Substitutions in an antibody Fv modeled against Tph_c12870

The target, UPF0235 protein Tph_c12870 from Bacillota: MSWLSSYGCGVRIQVKVQPRASCNEVVGITEEYLRIRLTAPPVDGKANKQLVKFLGQLFRCGAGKVRILHGTSGRCKLVEIDGISEDDARRLVKNCFRTEV

The starting Fv, heavy (HC) and light (LC) variable domains: VH: DVQLQESGPSLVKPSQTLSLTCSVTGDSITSNDWSWIRKFPGNRLEYMGYVNKKGKTGYNPSLKSRISITRDTSKNQYYLDLNSVTTEDTATYYCANFRPDYWGQGTLVTVSA VL: DIVLTQSPATLSVTPGNSVSLSCRASQSVGMLLHWYQQKSHESPRLLIKYVDQLESGIPSRFRGRGRGTRFRLSINSVETEDFGMYFCQQVFNNVHTFGGGTKLEIK

Computed backbone of the complex, before any changes:
């Protein structure tokens, strides 16, 4: 299953989270996952809340457009982001790897 | 507090176009994605298609070129047109949002000579 | 096209007993499957979204499980209000295919 797919007026993203990191950041893309580091501990939805906020900022859509559909207790999460195209989402993620300037 | 209400004819003759209206209250038609679903005699459900908040549509391949879903943002309504109906199109028709978690009451349409 | 096959077509049960309803998908839909209840002369009612997430207001006797191509809806201690039709729906793609349904009826 691809890390990014179109659905409705938005996208679905498979995310793999590394908690307790030194900063929030996009680490990389595999075929199946967008890999993200978060500073929050992996307890009681703290990482989930931070993930939703981080993705809202990353995709320039606000946290209200981001929903964790499944995987709330695991490191692998299925996320839906409303109102962004697959092409725009892919572009915004690629820009994270090129922190030139 | 979103409410959906179907309206239209209850009887349509074969070969005619079935046309239904869904009136939406409690939400703007342009803020959500909307669907048509029907239930046949014998209790089978069929997802017919959708129109998304950008006005793009997607249809069940079984309905192919017979179906059209449109909307009128000034009236806060969206529509179903199903061309060239037969008695096999007799069903209860529901409007619903795309997810769906809001459904209309449904309207029975009978296709009969 | 994703086909959902529900079994049994009809399930007869005495109130107080428990039941399990099956839904099988023709291809993997991951966890992107919902369950609905429909009683006579009513609109379908969402029970469970994304396999195992109970919708607000739905009694805890309803439970979903499964992944990929095989899914089940369980009803613990069936009550008289539970009789009716039950449908699974995939939301993996934009054409949200329904299963053929299971009729739950009094034995």

The site comprised the target's N-terminal stretch from Met1 to Cys9, the strand residues Arg12, Leu69, His70 and Leu78, and Asp82 in a loop. Numbering is sequential along each chain, and residues without an HC or LC label belong to the target. All structures were modeled, so every effect on binding is a prediction, not a measurement.

The first candidate, LC L32I with LC Y50L, scored far below the starting design. LC Leu32 in CDR-L1 had packed against Arg12 and Leu78, and LC Tyr50 in CDR-L2 against Leu69. Both replacements were hydrophobic but differently shaped, and without a reliable pose, neither could be singled out.

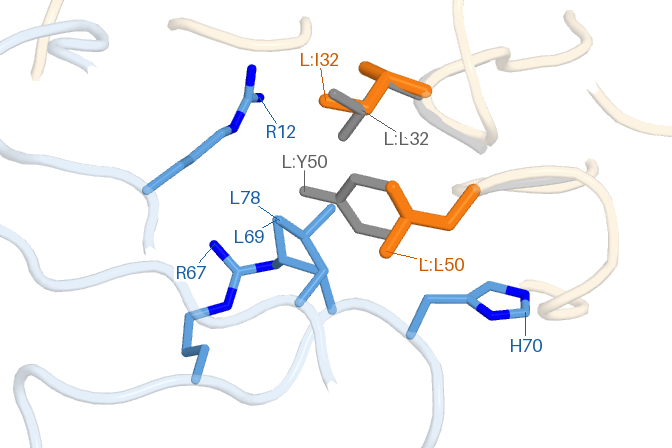
LC L32I and Y50L overlaid on the earlier pose near Arg12, Leu69 and Leu78, with old side chains gray, new ones orange and target residues blue. Throughout, dashed lines are the polar contacts of just the one model drawn; the discussion ignores those that don't recur across predictions.

Pairing LC Q53M with LC V91D gave a predicted loss. In CDR-L2, methionine traded the glutamine's hydrogen bond to the Leu69 backbone for packing on His70. In CDR-L3, aspartate formed a salt bridge with Arg12, replacing the valine's backbone hydrogen bond. The pose also shifted, and the bridge apparently could not offset the other changes.

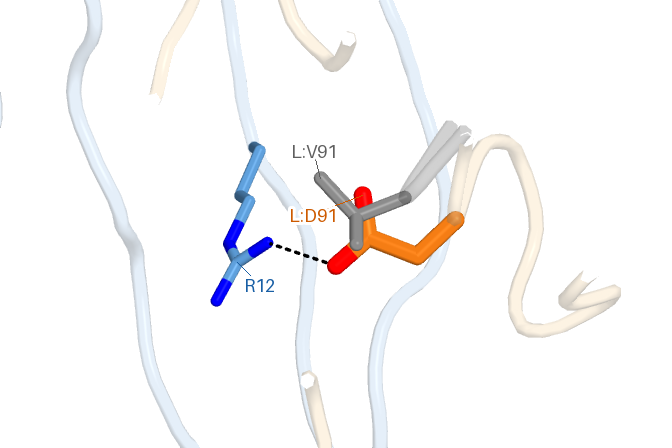
LC V91D beside Arg12, with the old binder overlaid on the new pose.

HC D33K was expected to reduce affinity sharply. HC Asp33 in CDR-H1 sat near the similarly negative Asp82, so reversing its charge might have relieved repulsion. Yet no dependable pose emerged, and the contacts did not explain why.

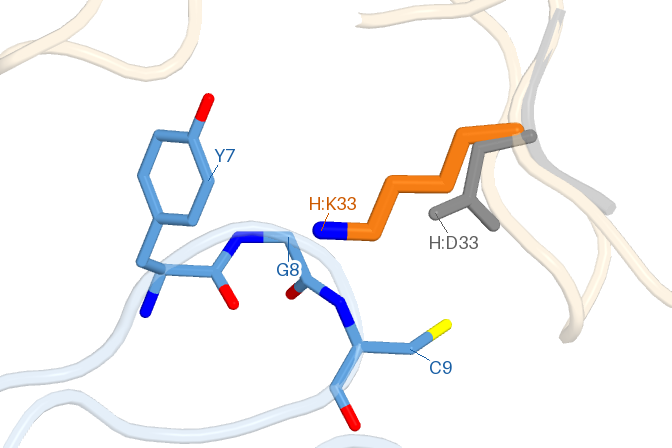
HC D33K overlaid on the earlier pose near Tyr7, Gly8 and Cys9.

With HC N52L, computed binding went up. The asparagine in CDR-H2 had packed only on Cys9, whereas leucine covered Gly8 too, and LC His96 gained packing on Tyr7. A nonpolar side chain plausibly suited this loop, where the amide had made no hydrogen bond to the target. This candidate became the working design.

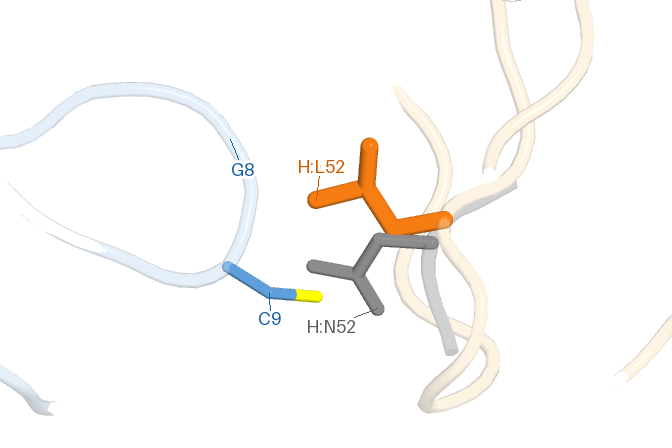
HC N52L beside Gly8 and Cys9.

HC R99E together with LC H96F was far inferior by the score. Glutamate removed a positive charge in CDR-H3 that had lain near Arg67, but phenylalanine could not keep the hydrogen bond from LC His96 to Tyr7. The complex could not be modeled confidently, leaving the cause unresolved.

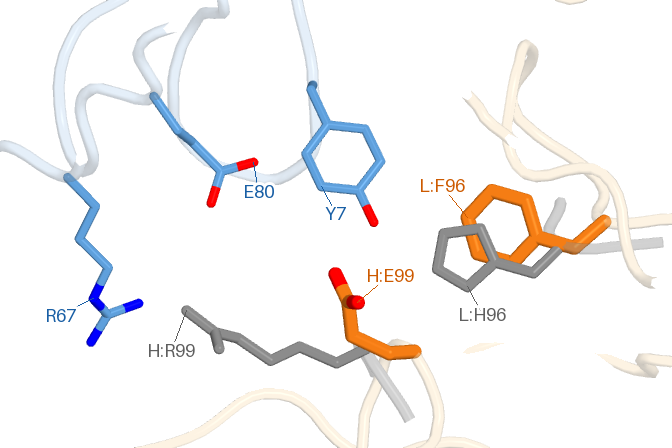
HC R99E and LC H96F overlaid on the earlier pose near Tyr7, Arg67 and Glu80.

LC V91Q produced a large predicted loss. The valine's backbone had bonded to Arg12, while glutamine only grazed Ser5 and Arg12. As the pose moved, LC Phe92 lost its own bond to Arg12 and HC Lys53 its salt bridge with Asp82. The longer, neutral side chain may have fitted poorly.

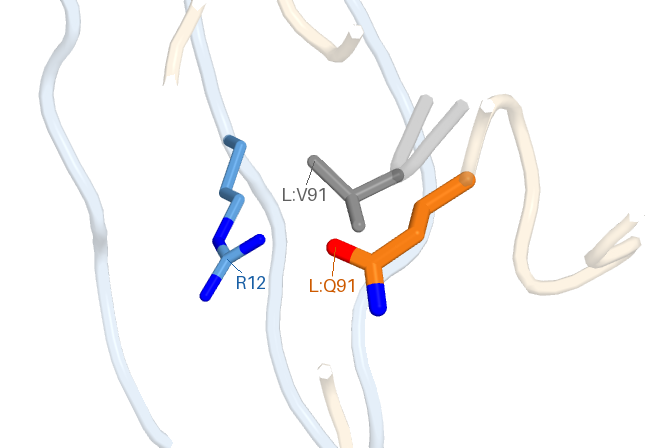
LC V91Q beside Arg12, with the old binder overlaid on the new pose.

Computed binding fell steeply with LC F92H. Phenylalanine had packed on Met1 and bonded through its backbone to Arg12, but histidine merely brushed Met1, Ser2 and Ser5. The binder shifted, and LC Leu32 and LC Val91 lost their Arg12 contacts. The smaller, more polar ring was probably a poorer partner for methionine.

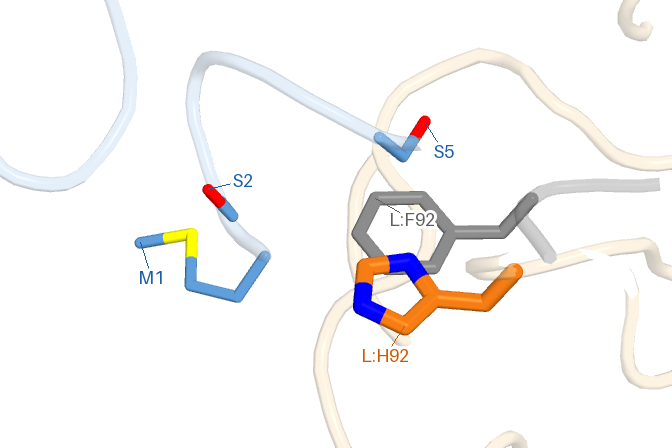
LC F92H near Met1, Ser2 and Ser5, with the old binder overlaid on the new pose.

The candidate carrying HC F98I and LC Y50D scored far below the working design. It removed aromatic rings that had rested on Tyr7 and Gly8 (HC Phe98) and on Leu69 (LC Tyr50). No trustworthy pose remained, and either loss of packing could have been responsible.

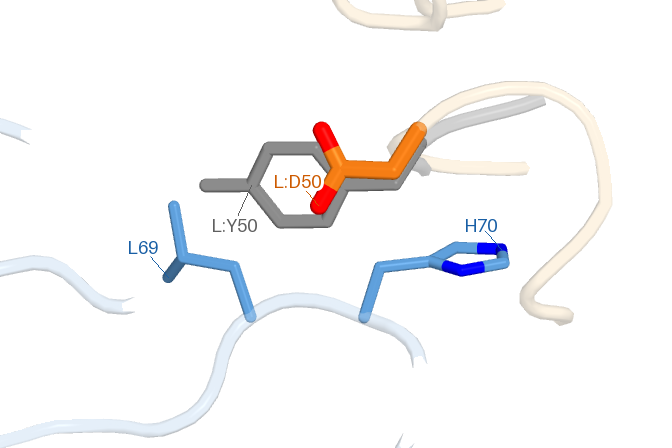
LC Y50D overlaid on the earlier pose near Leu69 and His70.

LC V91D combined with LC F92Y was superior by the score. Aspartate replaced the valine's backbone bond to Arg12 with a salt bridge and packed on Tyr7. Tyrosine also gave up a backbone bond to Arg12, but retained the Met1 packing, added Ser5 and hydrogen-bonded to the Ser2 backbone. LC Tyr50 gained a hydrogen bond to Arg12, while LC His96 let go of Tyr7.

Complementary charge and a ring bearing a hydroxyl plausibly suited this partly polar surface. Neither substitution was tested alone, however, and V91D had scored worse alongside Q53M, so the credit belonged to the pair. Both joined HC N52L in the working design.

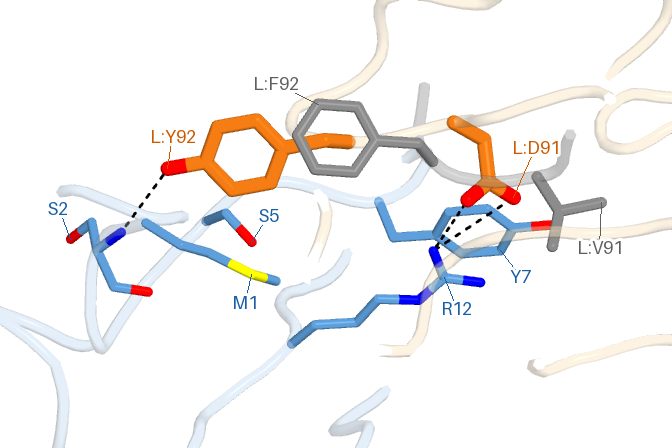
LC V91D and F92Y among Met1, Ser2, Ser5, Tyr7 and Arg12.

HC K54Y with LC N93S was expected to reduce affinity greatly. Tyrosine packed on Cys9 as the CDR-H2 lysine had. LC Asn93 in CDR-L3 had packed on Ser5 and bonded to the Ser6 backbone, whereas the shorter serine held no stable contact. LC Tyr92 also lost its Ser2 bond, suggesting a loosened grip on the N-terminal stretch.

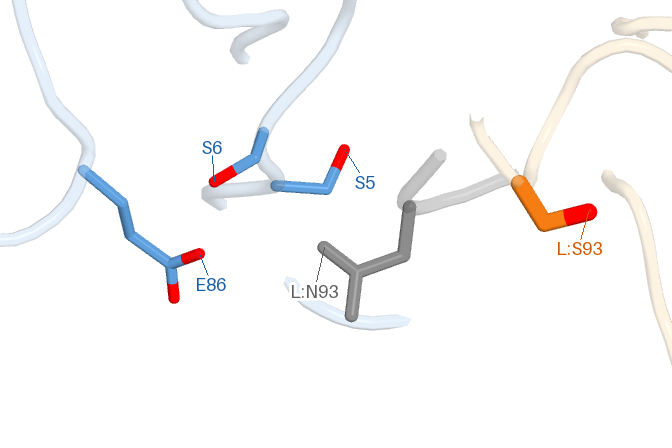
LC N93S near Ser5, Ser6 and Glu86.

LC Y50E brought a large predicted loss. Tyrosine had bonded to Arg12 and packed across Arg12, Leu69 and Leu78. Glutamate formed a salt bridge with Arg12 but packed only on Leu69, and LC Gln53 lost its bond to that residue's backbone. Broad aromatic coverage seemed to matter more here than charge pairing.

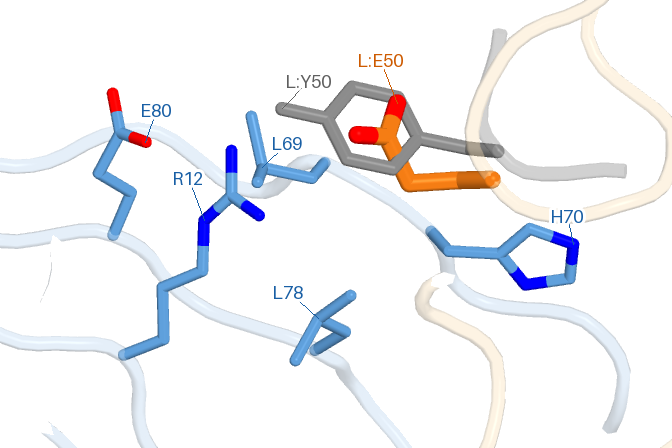
LC Y50E among Arg12, Leu69, His70, Leu78 and Glu80.

HC K54N left computed binding essentially unchanged. Asparagine packed on Cys9 as lysine had, although HC Lys53 lost that contact. The positive charge at HC position 54 therefore appeared dispensable, but the substitution was not carried forward.

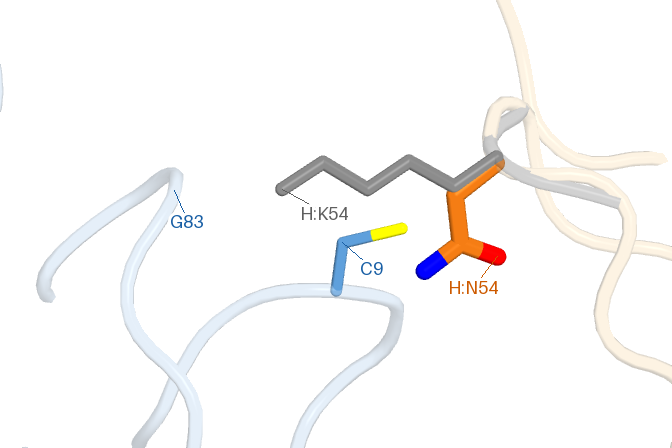
HC K54N near Cys9 and Gly83.

LC S28T scored below the working design. Serine in CDR-L1 had hardly reached Met1, and threonine, with its extra methyl group, packed on it. LC Asn93 exchanged its packing on Ser5 for a backbone hydrogen bond, and other contacts were gained, so the contacts offered no clear explanation.

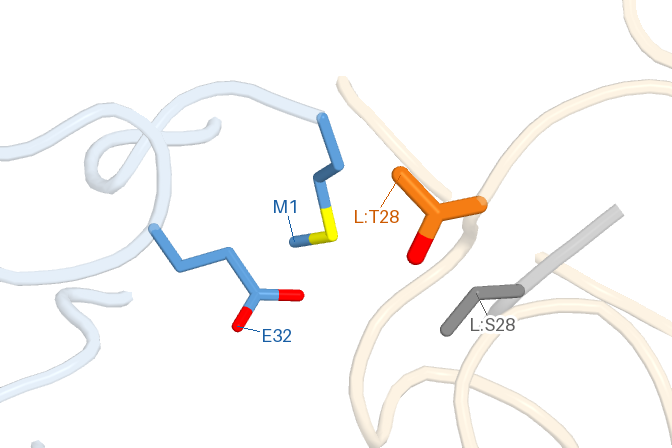
LC S28T near Met1 and Glu32.

Computed binding went far down with HC K54Q and LC N93E. Glutamine preserved the Cys9 packing, but glutamate abandoned Ser5 and Ser6 and only skimmed Tyr7. LC Tyr50 lost Arg12 and Leu78, although HC Arg99 gained a salt bridge with Glu80. Since HC position 54 had tolerated an amide, losing LC Asn93 was the likelier cause, though it was never isolated.

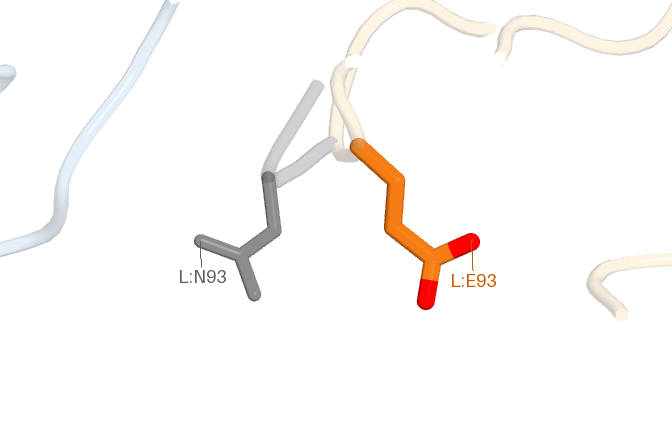
LC N93E, with the old binder overlaid on the new pose and no target residue close enough to draw.

LC N94F was far inferior by the score. This CDR-L3 asparagine had paired backbone to backbone with Ser6, packed on Ser6 and Tyr7, and bonded to the Gly8 backbone. The candidate yielded no credible pose, perhaps because a bulky ring unable to hydrogen-bond disrupted that close fit.

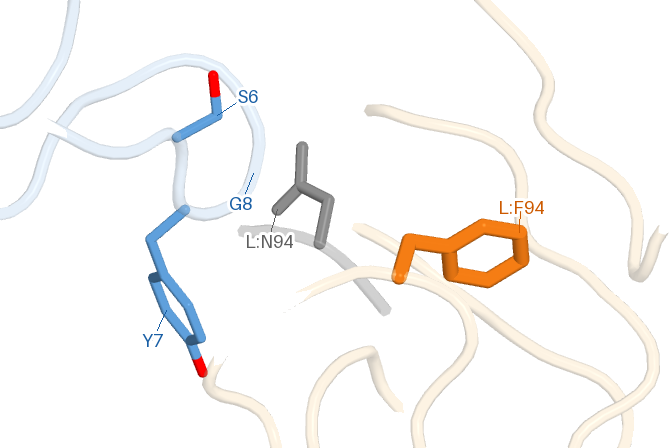
LC N94F overlaid on the earlier pose near Ser6, Tyr7 and Gly8.

LC G30D with LC D52S gave a large predicted loss. The new CDR-L1 aspartate packed on Met1, which glycine had scarcely touched. In CDR-L2, serine gave up the hydrogen bond and packing that LC Asp52 had made with His70. Either that loss or the removal of a flexible glycine could have been costly.

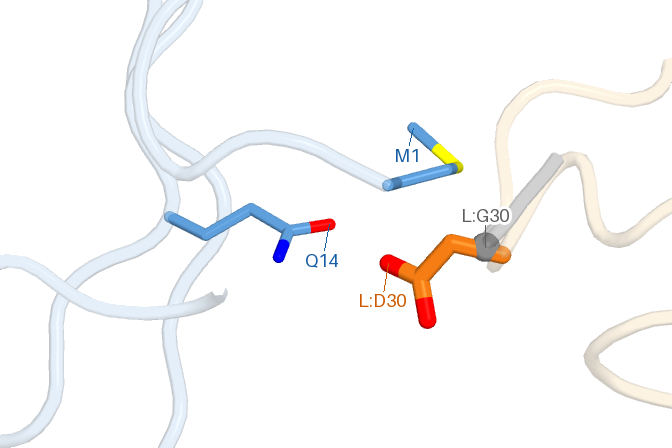
LC G30D near Met1 and Gln14.

LC L32M scored level with the working design and was not adopted. Methionine packed on Met1, Arg12 and Leu78 just as leucine had, suggesting that either hydrophobic side chain could fill the space. Elsewhere, LC Asp91 gained a hydrogen bond to Tyr7 and LC Asp52 lost its packing on His70.

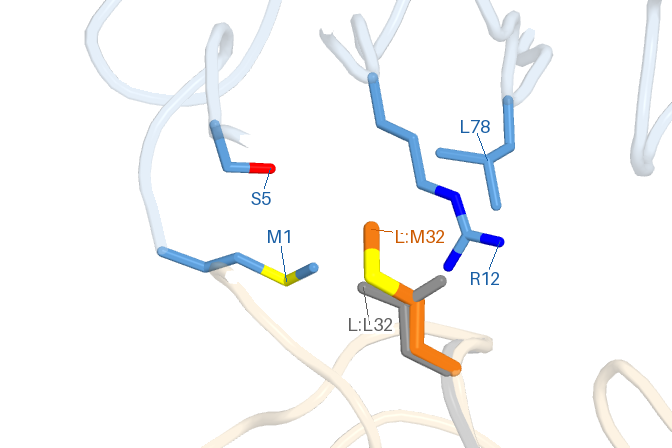
LC L32M among Met1, Ser5, Arg12 and Leu78.

The best design carried HC N52L, LC V91D and LC F92Y, and it scored far above the start, with a confidently predicted interface.

Its sequence: VH: DVQLQESGPSLVKPSQTLSLTCSVTGDSITSNDWSWIRKFPGNRLEYMGYVLKKGKTGYNPSLKSRISITRDTSKNQYYLDLNSVTTEDTATYYCANFRPDYWGQGTLVTVSA VL: DIVLTQSPATLSVTPGNSVSLSCRASQSVGMLLHWYQQKSHESPRLLIKYVDQLESGIPSRFRGRGRGTRFRLSINSVETEDFGMYFCQQDYNNVHTFGGGTKLEIK

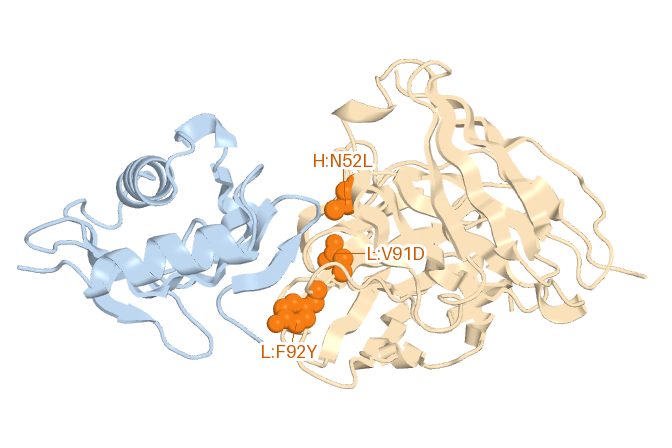
The final complex, with the target pale blue, the binder pale orange and the substituted side chains as orange spheres.

The predictions favored a binder that followed the target's N-terminal stretch and surrounded Arg12. In CDR-L3, this meant LC Asp91 paired with LC Tyr92, supplying a negative charge for Arg12 and a ring for Met1, followed by asparagines at LC positions 93 and 94 to bond to the target's backbone. Around Arg12 and Leu78, they favored aromatic LC Tyr50 and leucine or methionine at LC position 32. LC Asp52 and LC Gln53 held His70 and Leu69, though neither was varied alone. On the heavy chain, nonpolar HC Leu52 suited Gly8 and Cys9, HC Phe98 covered Tyr7, and HC Lys53 paired with Asp82.

The predictions disfavored trading aromatic packing for charge, shrinking the ring at LC position 92, and placing glutamine at LC position 91 or a bulky ring at LC position 94. Reversing a charge merely because a like charge lay nearby brought no predicted gain in the candidates that included it.